The surface we are covering belongs to maleylpyruvate isomerase from Nocardioides. It is mostly helical, with hydrophobic side chains set among charged and polar ones, and a 72-residue minibinder lays its second helix across it.

Here is the target: MFVSVAHAVKPTHRSTFSRSTDSGPIVHPGGWPAGRWHDGDVTDLTRPSPDQIARADQSLVRTVDGLPDADYAGGSLLPDWTRGHVIAHLTLNAEGLAGVLHGAHLGQPQAMYASPEGRDADIAELATADPATLRERFLASTTQFADALGAMHEDDWAGRFERTPGGPEFALVNVALMRVRELEIHHADLDAGYSPADWPEDFRLLLLESMTKRPYPAPFTVRPTDLDRSWHYGEGEGGPVVSGTSYELGWWLTGRGAGEGLTTDAGTLPEVESW

And here is our starting binder: MTVEEFDEFIEELIEDFEKKVENSGLSEKTQEKIRREFYYDILYLKTSFYFPGPARFQEKHGIHSLKDLLNF

The two are predicted to dock like this:
Amino acid sequence: MFVSVAHAVKPTHRSTFSRSTDSGPIVHPGGWPAGRWHDGDVTDLTRPSPDQIARADQSLVRTVDGLPDADYAGGSLLPDWTRGHVIAHLTLNAEGLAGVLHGAHLGQPQAMYASPEGRDADIAELATADPATLRERFLASTTQFADALGAMHEDDWAGRFERTPGGPEFALVNVALMRVRELEIHHADLDAGYSPADWPEDFRLLLLESMTKRPYPAPFTVRPTDLDRSWHYGEGEGGPVVSGTSYELGWWLTGRGAGEGLTTDAGTLPEVESW
Amino acid sequence: MTVEEFDEFIEELIEDFEKKVENSGLSEKTQEKIRREFYYDILYLKTSFYFPGPARFQEKHGIHSLKDLLNF
């Protein structure tokens, strides 16, 4: 019953290729020559490794492929969204990113979505599809995105794209960061056995660092109990200190959960907006 | 290894796998399970190999920080 994408494991697939030292001269042990931004180098933390993305992708695909059809109509951890809605969003997001990459490769730049309203309408519509149909389109979208990456030539990465026409622009190289957050955050949103506690440490670091880029009504600092560093959010200095495990802090920073397990020196948690 | 060489490797891997499965004598249900896991591994290999592209571009063009990226 494999349609467009997925099937069985071969034990020897972890051959010499998976154990090669690197994929090219750009990837160095210790990362970029970012030593001049010691301890605060956002680039090092927000540039996911190929292995990080590949494992996030494979892990999510296994969860979705294993989700019983009857569970698609069940609620996710997102308000008003079923698991089908989350899978529909992931599908359309992967297709949109693939389209952005393909357009850049052809010299025909395109936005990720036709409009914000169109994006929301398409998610709602796809979420009503038969579970088998939605699952197969989701599986196909993951391969479509990977193939779009493979088709890119080096100079194609110079481009930029918009989420919707007239909206904010992003450099194409940001696609890696965008992809890994979609995979890991929404994998947890499915409420299908994968939780923020399952997030790998490198994703937790990436999430905490990348969330510093978002606006916050007031400044605050998070101090993970399981990591040897803190992060500051919002403009200005000062504000409360919020403590907890890295995954609890990450979950809360995305606007998810009520901050269960977190403590603060200020009596109430700072306000955050949904990611 | 070039993208073309990798693509050829993947095509050859898939071809060899499918021949083994077709000649396996296994039930259709078992073949389906084995195919599912194999293509999860293909997805992993493709993603792992292709994603260095953005990083290689950033390194070549001196994009080493979030500030550099935003100004690019």

Every structure and every shift in binding that follows is a computational prediction, with no measurement behind it. Each variant is compared with the incumbent, the best design so far.

Swapped into the starting design, the Thr47Ile change boosts predicted binding. The binder's threonine, in the second helix, lies against the target's Ile53 and Ala54 and hydrogen-bonds to Asp57. Isoleucine gives up that bond, keeps the other two neighbours and reaches Phe145 and Ala146, which suggests that this patch prefers hydrocarbon. This variant becomes the incumbent.

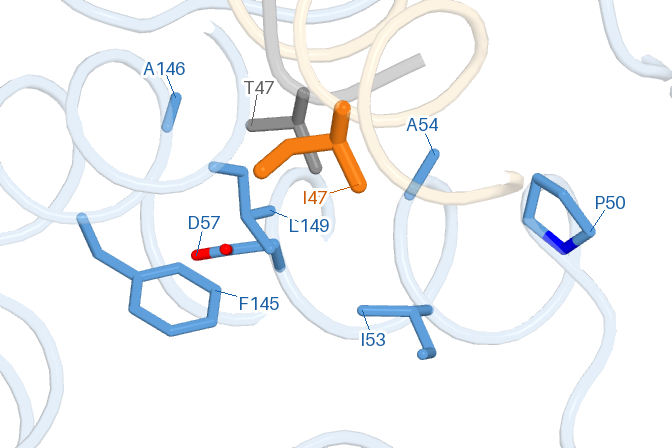
Thr47Ile near the target's Ile53, Ala54, Asp57 and Phe145, with the old side chain gray, the new one orange and target residues blue. Only one of the repeated predictions is pictured each time, with dashes for its possible hydrogen bonds; only those that persist from model to model count as bonds in the text.

If Glu32Met is made, binding is likely to be comparable. At this second-helix position, neither glutamate nor methionine stays in touch with the target, so the charge seems to matter little. We keep glutamate.

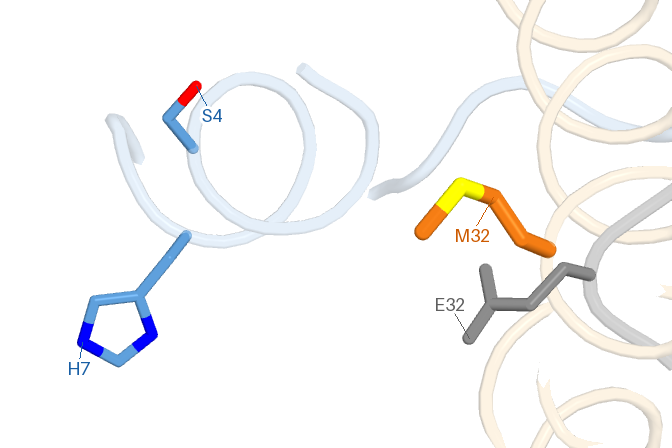
Glu32Met, with the target's Ser4 and His7.

With Arg56Glu, the modelled binder appears to bind just as tightly. The arginine only grazes the target's Glu154, and glutamate finds no lasting partner, probably why even a charge reversal is tolerated. The incumbent stays.

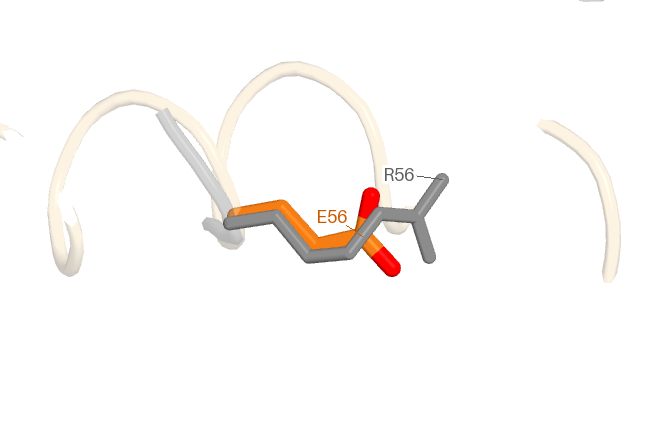
Arg56Glu, with no target residue near enough to draw.

If we introduce Tyr50Ile, the prediction is steady binding. The tyrosine covers the target's Ala146, Leu149 and Gly150, and isoleucine retains the first two. The binder moves, gaining contacts with the target's Pro11 but losing others, including the salt bridge from its Lys46 to the target's Asp147. The ring looks dispensable, but we carry it on.

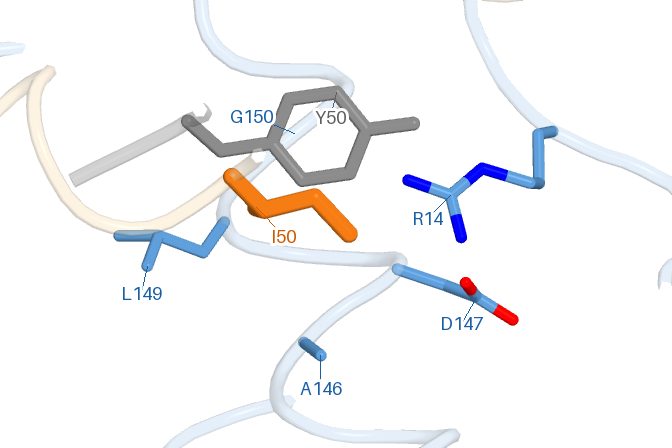
Tyr50Ile beside the target's Ala146, Leu149 and Gly150.

Next is Ile63Tyr, and predicted binding worsens. In the loop after the binder's second helix, Ile63 takes part in a backbone hydrogen bond with the target's Arg47. With tyrosine that bond disappears, as do salt bridges from the binder's Glu59 and Lys60 to the target's Arg47 and Glu154. Perhaps the bulky ring displaces the loop. We keep isoleucine.

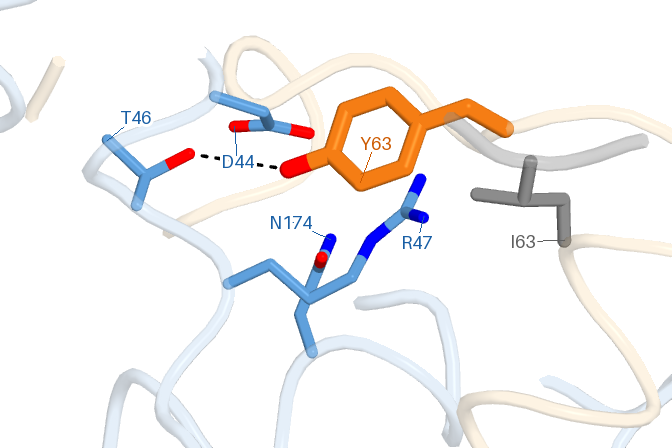
Ile63Tyr, with the target's Asp44, Thr46 and Arg47.

Swapped into the incumbent, the Ile47Arg change severely impairs modelled binding. The new arginine makes a salt bridge with the target's Asp57, but abandons all four of isoleucine's neighbours, and the binder's Leu43 loses contacts too. Threonine and arginine both engage Asp57 and both trail isoleucine, so filling the hydrophobic patch seems worth more than pairing with the acid. Isoleucine stays.

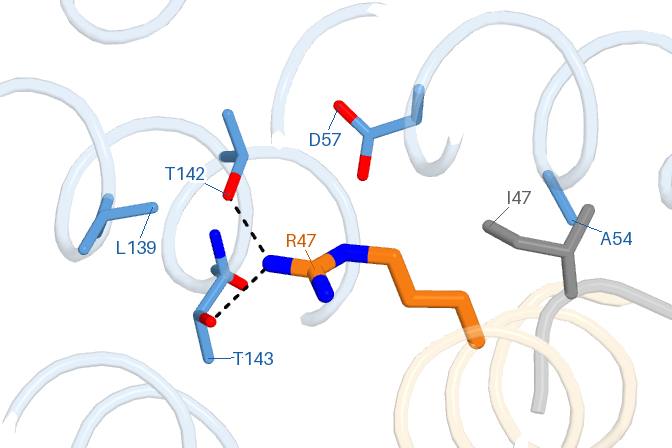
Ile47Arg near the target's Ala54, Asp57 and Thr142, with the old binder laid onto the new pose.

If Phe38Ile is made, binding is likely to be far poorer, though the variant cannot be placed reliably on the target. Phe38 has no persistent contact across the interface, so the contacts offer no explanation. Its ring may support the binder's own fold, and we retain it.

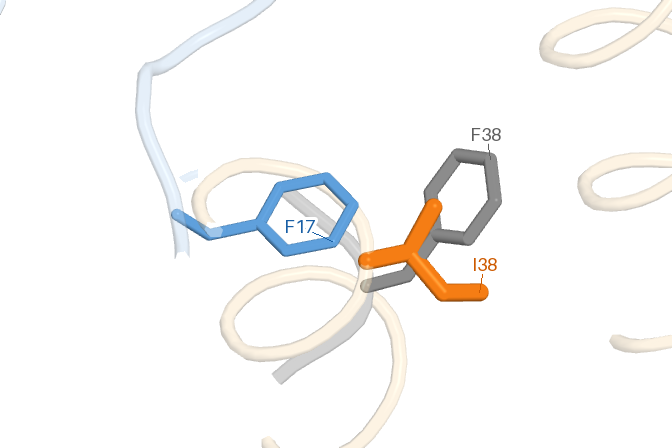
Phe38Ile and the target's Phe17, with the variant laid onto the earlier design's pose.

With Asp41Gln, the binder appears to bind less tightly in the model. The aspartate hydrogen-bonds to the target's Gln58, whereas the longer, neutral glutamine merely brushes that residue and Arg62. Several distant contacts also go as the binder shifts. A short hydrogen-bond acceptor seems to fit better, and the incumbent stands.

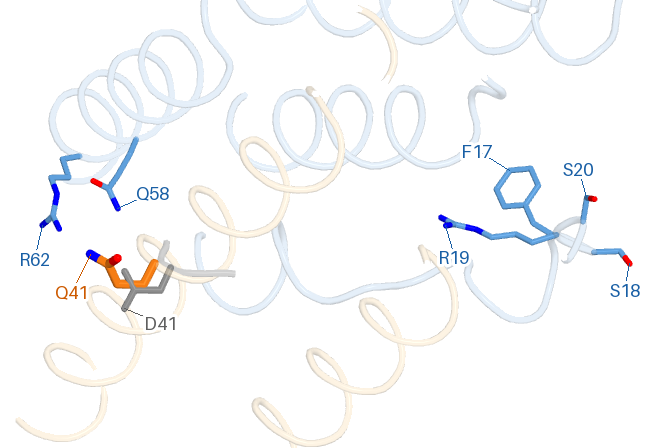
Asp41Gln, with the target's Gln58 and Arg62.

If we introduce Pro54Gln, we can expect tighter binding. The proline rests against the target's Trp157. Glutamine keeps that contact, adds Val173 and hydrogen-bonds to the valine's backbone, something proline's side chain cannot do. The binder's Ala55 and Gln58 also gain hydrogen bonds to the target's Arg47, while a few contacts near the binder's C-terminus lapse. The added bonds plausibly explain the gain, and this is our new incumbent.

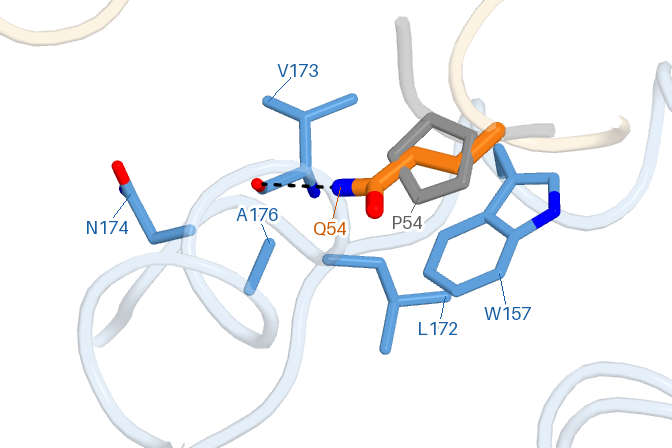
Pro54Gln beside the target's Trp157, Val173 and Asn174.

Now Gln58Met: predicted binding worsens sharply, with no trustworthy arrangement of the complex. The binder's Gln58 lies against the target's Arg47 and Val173 and hydrogen-bonds to the arginine. Methionine is similar in size but lacks the amide, so losing that bond is a possible cause. We keep glutamine.

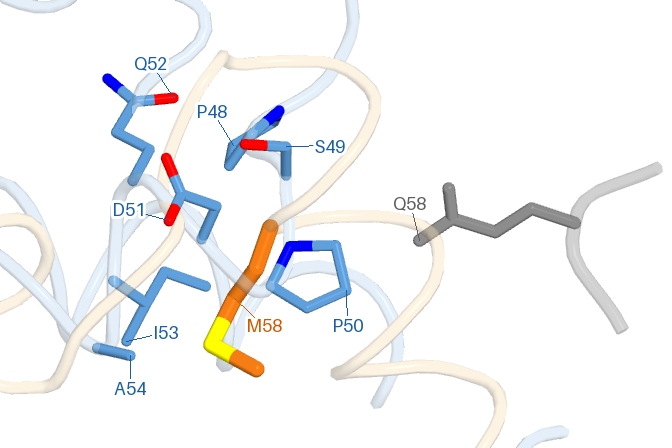
Gln58Met near the target's Pro50, Asp51 and Ala54, with the variant laid onto the earlier design's pose.

Swapped into the incumbent, the Arg35Leu change does not alter predicted binding. Neither side chain holds on to the target from this second-helix position, and contacts gained and lost elsewhere seem to balance. Arginine remains.

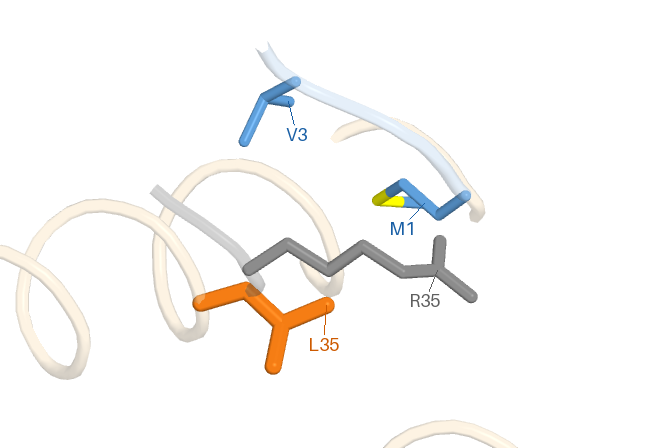
Arg35Leu, with the target's Met1 and Val3.

If Tyr39Met is made, binding is likely to be much the same. Tyrosine meets the target's Val5, Ala6 and Val9, while methionine meets Ala8, Val9 and Leu139. One set of hydrophobic contacts apparently substitutes for another, and we stay with tyrosine.

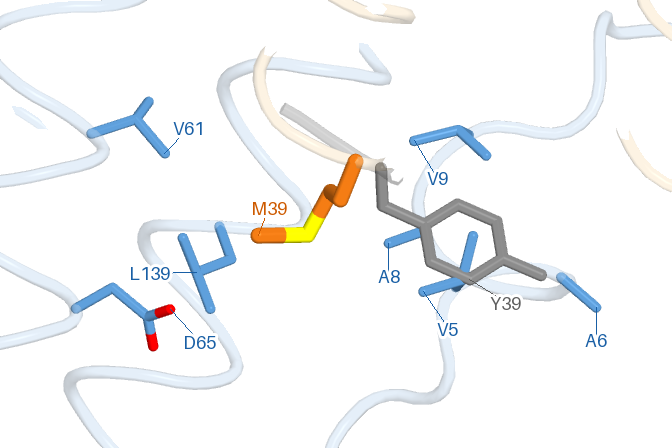
Tyr39Met among the target's Val5, Ala6, Ala8, Val9 and Leu139.

With Asp7Asn, the binder appears to bind just as tightly in the prediction. This first-helix residue loses its contact with the target's Thr12. Elsewhere, the binder's Leu66 gains the target's Thr46, Leu177 and Ser210, while its Arg36 loses a salt bridge to the target's Asp65. The incumbent is unchanged.

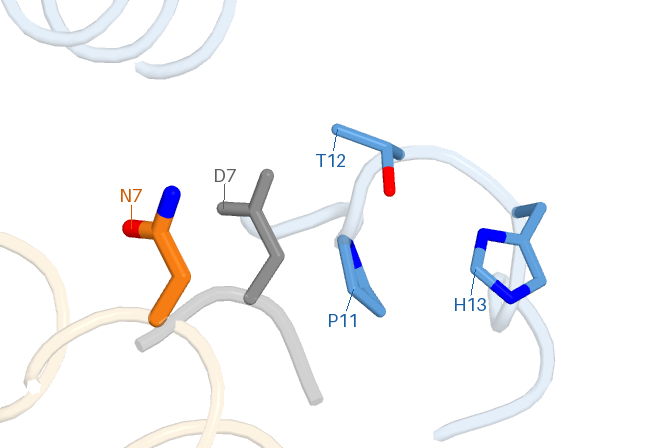
Asp7Asn, with the target's Pro11, Thr12 and His13.

If we introduce Pro52Gln, what we see in the model is far tighter binding. The binder's proline sits against the target's Pro50, which glutamine only skims, so local contacts do not explain the gain. The binder's Leu66 picks up the target's Thr46 and Ser210, but it did so in the previous variant without net benefit. Removing a proline may instead let the second helix settle into a better shape. This variant becomes the incumbent.

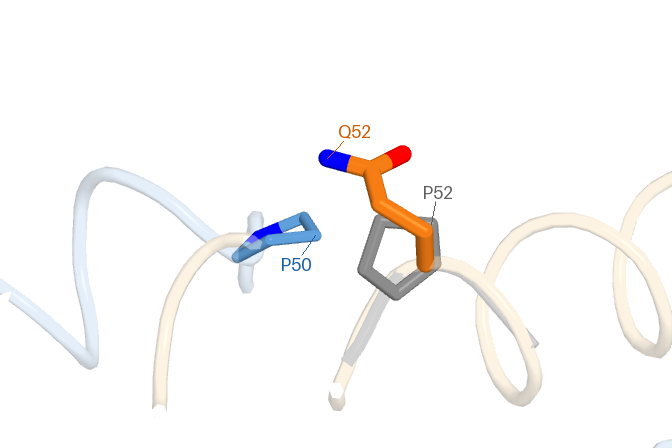
Pro52Gln next to the target's Pro50.

We come to Val3Ile, and predicted binding holds. This first-helix valine just reaches the target's Gly150, and isoleucine adds only a glancing touch of Met152. The binder's Lys60 also loses a salt bridge to the target's Asp155. An extra carbon at the rim seems to buy little, so valine stays.

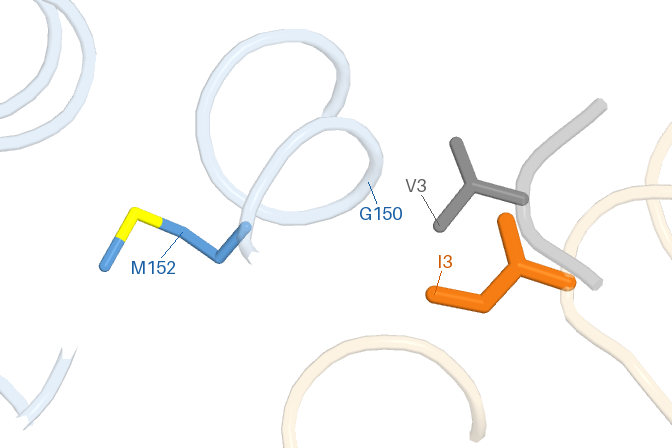
Val3Ile, with the target's Gly150 and Met152.

The best design carries Thr47Ile, Pro54Gln and Pro52Gln. It is predicted to bind far better than the start, and its interface is modelled with confidence.

Here is its sequence: MTVEEFDEFIEELIEDFEKKVENSGLSEKTQEKIRREFYYDILYLKISFYFQGQARFQEKHGIHSLKDLLNF

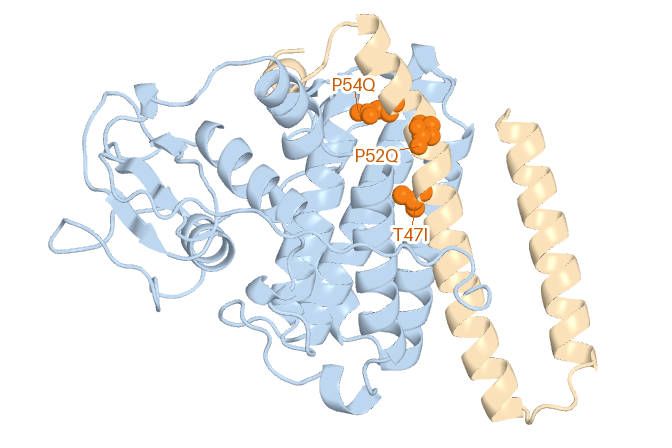
The whole final complex, with the target pale blue, the binder pale orange and side chains that differ from the start as orange spheres.

So what does this target want? The predictions favor a helix with a hydrophobic centre: isoleucine at binder position 47, facing the target's Ile53, Ala54, Phe145 and Ala146. The binder's Tyr40, Leu43, Tyr44, Phe51 and Phe57 also carry the modelled interface, though none is varied here. Binder positions 39 and 50 accept the aromatic and aliphatic side chains tried.

Around that centre, the predictions favor well-placed polar groups on the binder: Asp41 for the target's Gln58, Gln54 for the backbone of the target's Val173, and Gln58 beside the target's Arg47. They also favor glutamine over proline at binder position 52, and keeping the binder's Phe38 and Ile63 as they are. They count against trading hydrophobic contact for a salt bridge at binder position 47, and against assuming that a residue with no target contact is free to change.